Q: A tryptophan on a strand, beside a helical stretch rich in leucine and arginine, marks this site on an alphaproteobacterial acetyltransferase.

The target is: MMLKKLALRLFYIVRRGSRILRSAKWHMLVAQCGKRFWVFGRIRMDMPEKIYIGDRVSLNDGVFLIGRDEIRLGHGVTLSPHVLVTSASMDVHQGLPPYPRATGPVVLEDGVWVGAGAIVLPGVTIGRNAVIAAGSVVNKDVPAGHLYGGVPAKMIKKIHDKDAA

The starting minibinder is: MEEELKEKEYEEEAKEIVKEFYKSISSFSDDSIKNYTREDLKEKFEGALEDMKEQFEENGDEDDEKVFKVVSKLMKEDFDEFIDEIMK

The predicted pose of the binder on its target:
């Protein structure tokens, strides 16, 4: 009886601690972390030691970073809820299943904003101040100052990257 | 007073939170923090606490912020021992 009550109390204390110290946990575990790194809600990172985070980065609830190759988030990057950034895939062109792994680094340059539920695939560089529309799948580089969206993501329009400063 | 009882509750809760936090970090020691220097870890730690403080001031729950203040104090007091343990 008393042991069960104590175990439940500890469970809730640990959950509260995880919520309170969420940014601190990931700040300590990533390869590099700048100032004003804010985490909202629950996020996940595989291999945080390959993830590099600049200043003023915000990661929202449900963000998942898969760092089997490097992931670099520049200054002022915002990942909206449930964004997936993955540096890992399988190479379906080599032999038969099960396919070997393939990796490619992902770079989100300064000021990039990725809309909710978007997916950024291995090897992609998203240029300075680019915006990715919600729900998009980014499978190729995105030039600076552009809005891309869709599955796969395509240019929607050029936005002014210098005026956004 | 009721405030004094709550403060003692926050302190006991904070002790468990700090214990579990350092335990969580220690589980990554060889895979996630290998090759970090002591100075790197200190810089990360201080930056992490400052970021958390600013985030609570702008966005936080009042009760969570009160617990965080006690947690932050305890973490600062225990930091050198924690790093010594990790760097073994």
């Amino acid at each position: 009886m008393m042991l069960k009550k104590l175990a439940l109390r500890l469970f809730y204390i640990v959950r509260r601690g995880s919520r309170i110290l969420r940014s601190a946990k990931w700040h300590m575990l990533v390869a590099q972390c700048g100032k004003r790194f804010w985490v909202f809600g629950r996020i996940r990172m595989d291999m945080p030691e390959k993830i590099y985070i600049g200043d003023r980065v915000s990661l929202n609830d449900g963000v998942f970073l898969i760092g089997r190759d490097e992931i670099r988030l520049g200054h002022g990057v915002t990942l909206s809820p449930h964004v997936l950034v993955t540096s890992a895939s399988m190479d379906v062109h080599q032999g038969l299943p099960p396919y070997p792994r393939a990796t490619g680094p992902v770079v989100l340059e300064d000021g990039v904003w990725v809309g909710a539920g978007a997916i950024v695939l291995p090897g992609v560089t998203i240029g300075r101040n680019a915006v990715i529309a919600a729900g998009s799948v980014v499978n190729k580089d995105v030039p600076a100052g552009h809005l891309y969206g869709g599955v796969p993501a395509k240019m929607i329009k050029k936005i002014h990257d210098k005026d956004a400063a | 007073m009721e405030e004094e009882l709550k403060e003692k509750e926050y302190e006991e809760e904070a002790k468990e939170i700090v214990k579990e936090f350092y335990k969580s970090i220690s589980s990554f020691s060889d895979d996630s923090i290998k090759n970090y220097t002591r100075e790197d870890l200190k810089e990360k730690f201080e930056g992490a606490l400052e970021d958390m403080k600013e985030q609570f001031e702008e966005n936080g729950d009042e009760d969570d912020e009160k617990v965080f203040k006690v947690v932050s104090k305890l973490m600062k007091e225990d930091f050198d021992e924690f790093i010594d343990e990790i760097m073994k």

How does it sit?

A: Its three helices meet the target's helical stretch, with helix 2 reaching the target's W38. Every structure and outcome here comes from a model: plausible, but untested by experiment. Each variant is compared with the parent sequence, the best design so far.

Q: The binder's F21, in helix 1, rests on the target's L21, A24, K25 and M28, while its loop residue D31 grazes target E49. Should I expect F21M with D31V to change binding?

A: Yes, much for the worse, the model predicts. No reliable pose emerges. Losing the ring may undo central packing, though D31V could also be responsible.

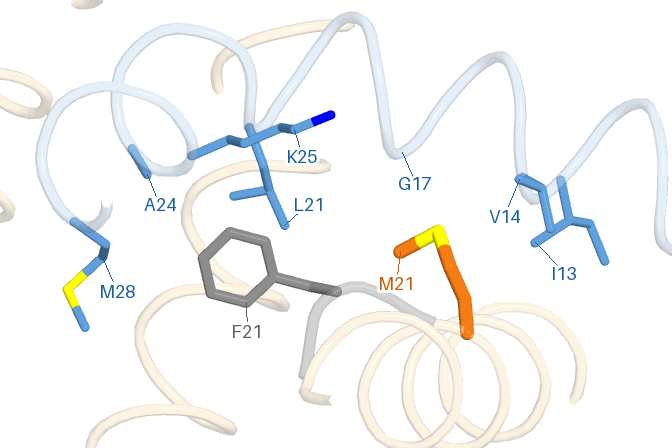
F21M laid onto the parent's pose near target L21, A24, K25 and M28, with the old side chain gray, the new orange and target residues blue. The close-ups each come from a single predicted structure, whose polar contacts are dashed; the discussion ignores those that don't recur across predictions.

Q: The binder's A48, in helix 2, sits against target A24 and H27. Would A48H strengthen the grip?

A: No, the predicted grip is far weaker. The binder cannot be placed with confidence, probably because a ring overfills this close approach.

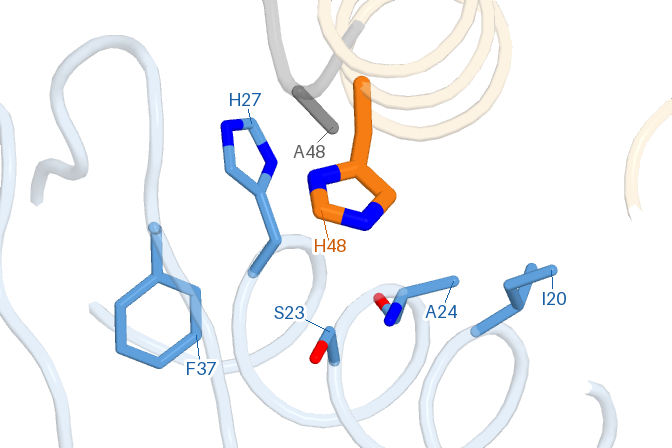
A48H beside target A24 and H27.

Q: Summarise the consequence of A48Q, a flexible side chain at that same contact.

A: Greatly reduced predicted binding, again without a trustworthy pose. Glutamine is probably too long or too polar for the gap.

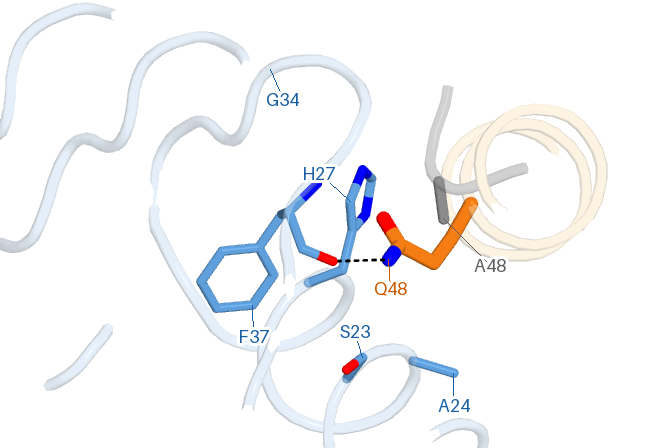
A48Q beside target S23, A24 and H27.

Q: The binder's Q55, in helix 2, hydrogen-bonds to target S23 and leans on W38. Can I order Q55W without losing binding?

A: Yes, predicted binding holds steady, though the parent stays. The tryptophan lies against target R19 and W38, perhaps making up for the lost hydrogen bond.

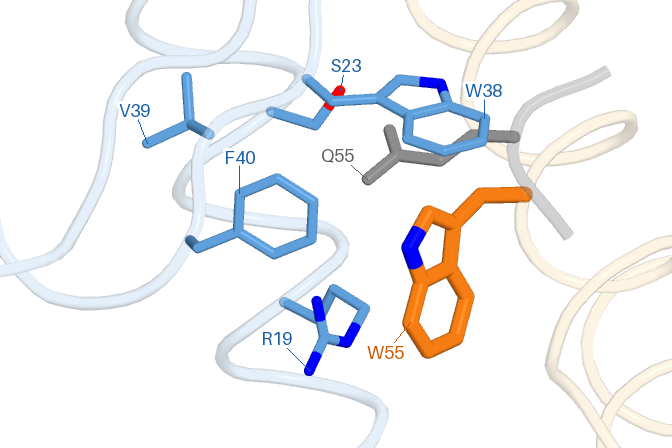
Q55W near target R19, S23 and W38.

Q: The binder's E16, in helix 1, touches target L10, and its G47, in helix 2, skims H27. Should I expect E16S with G47A to leave binding intact?

A: No, expect a change for the worse. S16 has no lasting contact, A47 still only skims the target, and binder Q55 loses its bond to S23. Lost packing may explain it, but neither swap is isolated.

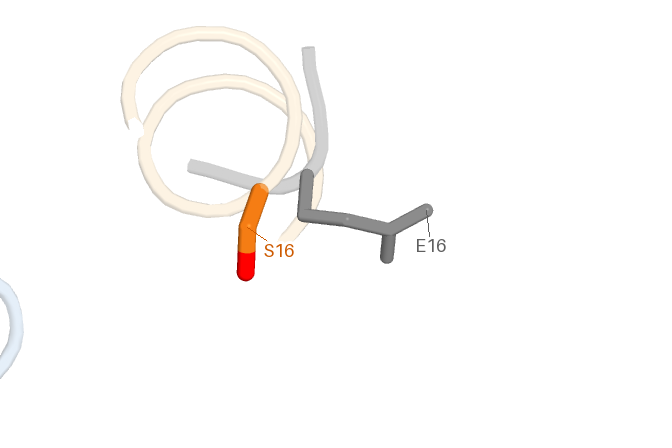
E16S, with the old binder laid onto the new pose and no target residue close enough to draw.

Q: The binder's D51, in helix 2, hydrogen-bonds to target H27 and the backbone of R36 and F37. Would D51W tighten the grip?

A: No, the model predicts a far weaker grip and finds no dependable pose. A bulky indole presumably cannot reproduce those short polar links.

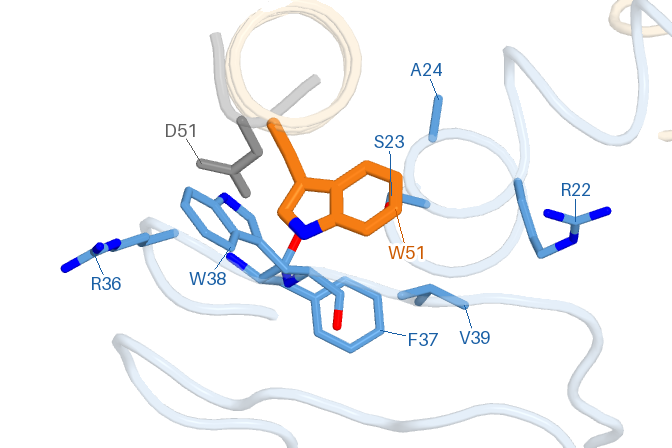
D51W laid onto the parent's pose near target R36, F37 and W38.

Q: Summarise the effect of F21Y with D51E, which alter that ring contact and those backbone bonds together.

A: Reduced predicted binding. Y21 no longer reaches target M28, while E51 touches K35 and keeps only the bond to R36. The longer acid may fit poorly, or the new hydroxyl may disturb packing.

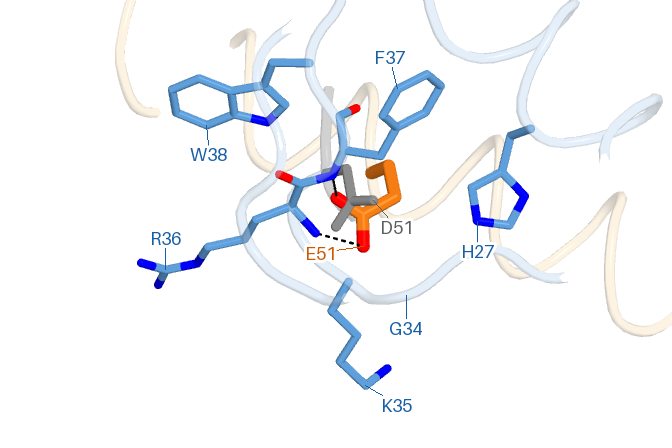
D51E near target H27, K35, R36 and F37.

Q: The binder's F56, in helix 2, rests on target I20. Can I order F56Y without worry?

A: Yes, predicted binding improves, and this becomes the parent sequence. Y56 still rests on I20, and binder E58 loses its salt bridge to target R36, so the contacts leave the gain unexplained.

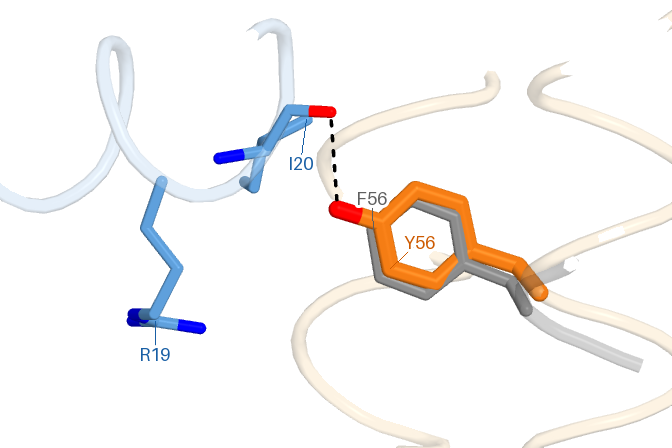
F56Y beside target R19 and I20.

Q: The binder's E13, in helix 1, touches target I13 and pairs with R16, and D51 still holds the target's backbone. Should I expect E13K with D51N to change binding?

A: Yes, for the better in the model, and both join the parent sequence. K13 lies against target V14, and N51, about aspartate's size, keeps the bonds to R36 and F37. Binder D61 now pairs with target R16, and E58 regains R36. These bridges may help, but neither swap can be credited alone.

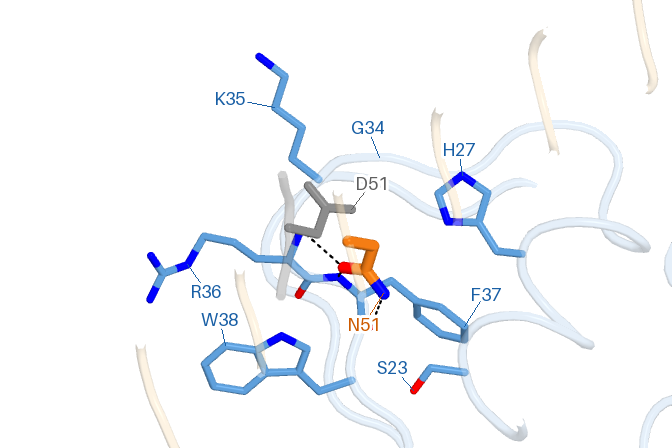
D51N near target H27, R36 and F37.

Q: The binder's Q55 now touches just target W38, and its D64, in helix 3, forms a salt bridge with R16. Would Q55W with D64W strengthen the grip?

A: No, predicted binding stays roughly where it was, so neither is kept. W55 meets target I20, W38 and F40, while W64 covers R16, G17 and I20. Extra packing may offset the missing charge pair.

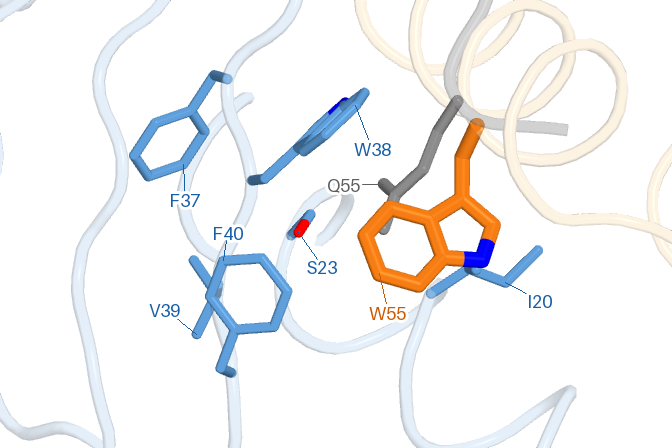
Q55W near target I20, W38 and F40.

Q: Summarise the consequence of D64G, at that same contact with target R16.

A: Reduced predicted binding. G64 hardly reaches R16. Glycine offers neither aspartate's charge nor tryptophan's surface, and it may also loosen the helix.

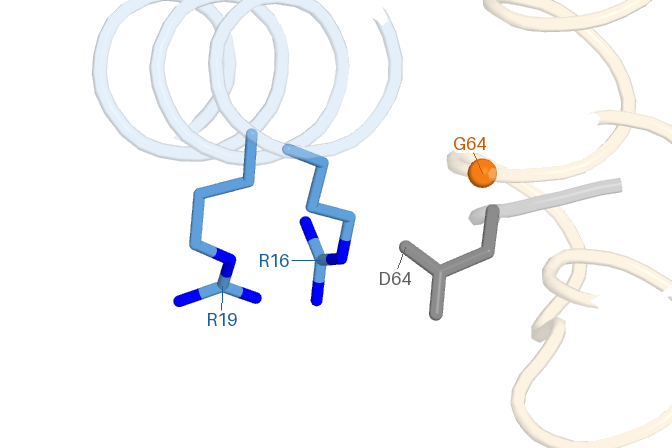
D64G near target R16 and R19.

Q: The binder's loop residue S32 hydrogen-bonds to target E49, and its V71, in helix 3, touches L21. Can I safely order S32T with V71F?

A: No, predicted binding drops. T32 keeps the bond and adds packing on target L29 and P48. F71 still touches L21, but binder M75 no longer does. The ring may crowd its neighbour, though the swaps are not separated.

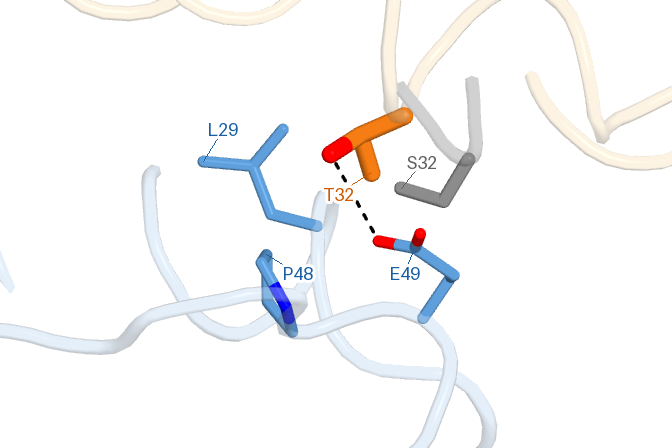
S32T near target L29, P48 and E49.

Q: The binder's E54, in helix 2, only brushes target R36, and V71 lies against L21. Should I expect E54P with V71W to leave binding intact?

A: No, expect a large change for the worse, with no credible pose. Proline could break the helix, tryptophan could overfill the space by L21, or both.

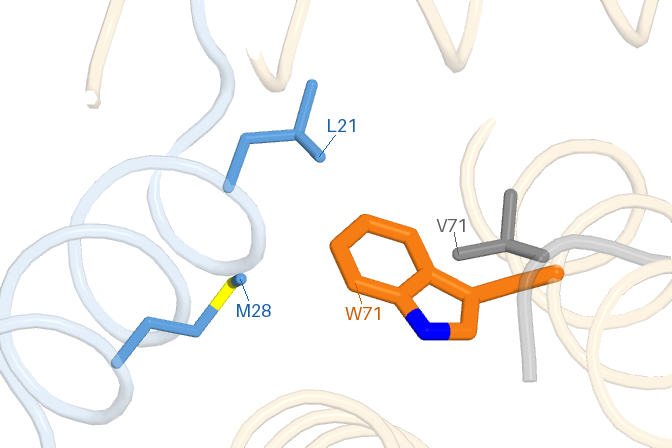
V71W near target L21 and M28.

Q: The binder's L41, in helix 2, grazes target M28, and its loop residue N59 touches W38. Would L41Y with N59S strengthen the grip?

A: Yes, predicted binding strengthens, and both enter the parent sequence. Y41 still only grazes M28, and S59 makes no stable contact. The gain may be indirect: binder F21 reaches target M28, while N51 and E54 engage R36, though some packing elsewhere is lost.

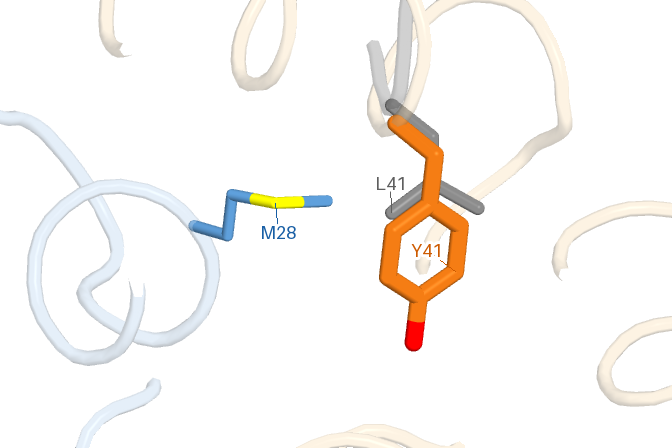
L41Y beside target M28.

Q: The binder's K13 rests on target V14, and its Y56 on I20. Summarise the effect of K13Q with Y56F.

A: Greatly reduced predicted binding. Both new residues keep those contacts, but binder D61 loses its bridge to target R16, F21 leaves M28, and N51 stops packing on R36. Undoing the helpful tyrosine plausibly contributes, though K13Q may too.

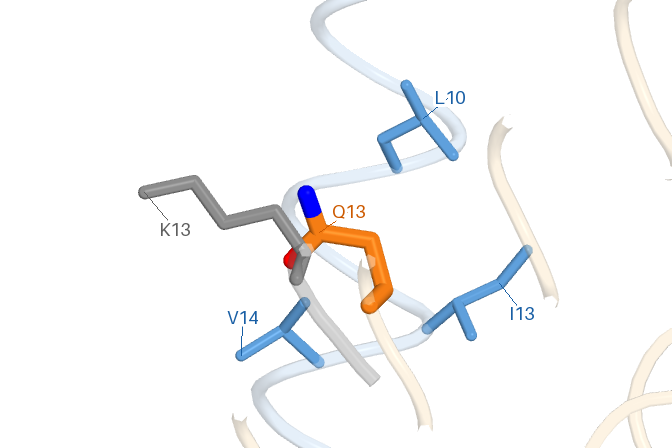
K13Q near target L10, I13 and V14.

Q: The binder's A48 still sits against target A24 and H27. Can I order A48V without losing binding?

A: Yes, predicted binding holds steady, though the parent keeps alanine. V48 retains both contacts and adds target M28, which binder F21 loses. Compact, nonpolar valine apparently fits where histidine and glutamine do not.

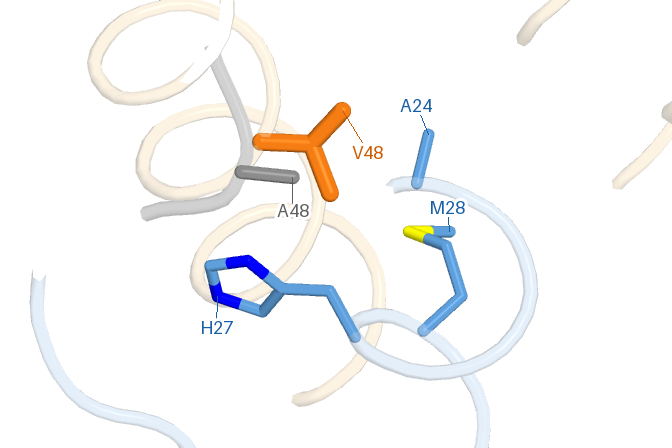
A48V near target A24, H27 and M28.

Q: Which design comes out best overall?

A: The one carrying E13K, L41Y, D51N, F56Y and N59S, predicted to bind far better than the start, with a confidently modelled interface.

Its sequence is: MEEELKEKEYEEKAKEIVKEFYKSISSFSDDSIKNYTREDYKEKFEGALENMKEQYEESGDEDDEKVFKVVSKLMKEDFDEFIDEIMK

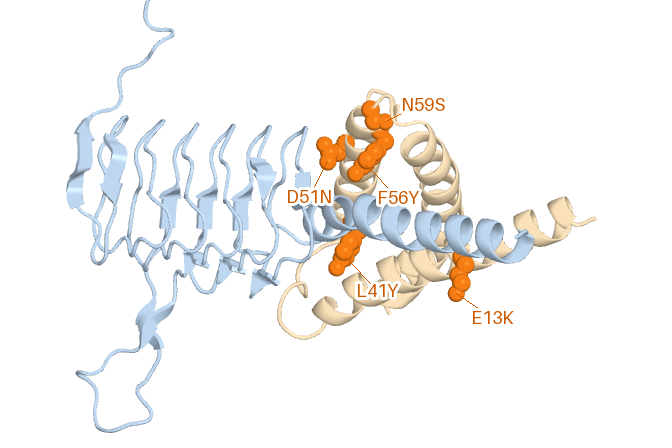
The whole final complex, with the target pale blue, the binder pale orange and side chains that differ from the start as orange spheres.

Q: What does this target want from a binder?

A: The predictions favor a nonpolar core along the target's I20, L21, A24 and M28, supplied by the binder's F21, F45, M52, V71 and M75, with tyrosine preferred over phenylalanine at 56. Binder position 48 needs a small nonpolar side chain, alanine or valine. Position 51 suits a short polar one, asparagine or aspartate, bonding to the backbone of target R36 and F37.

Around that core, binder Y36 and K44 hydrogen-bond to the target's backbone near V30. Acids at binder 61, 63 and 64 meet target R16, and E54 meets R36. Tryptophan at 55, or at both 55 and 64, is tolerated without gain.

The predictions argue against histidine or glutamine at 48, tryptophan at 51 and glycine at 64. Replacing F21, lengthening 51 to glutamate, putting aromatics at 71 or placing proline in helix 2 also looks risky, though each appears only alongside another swap.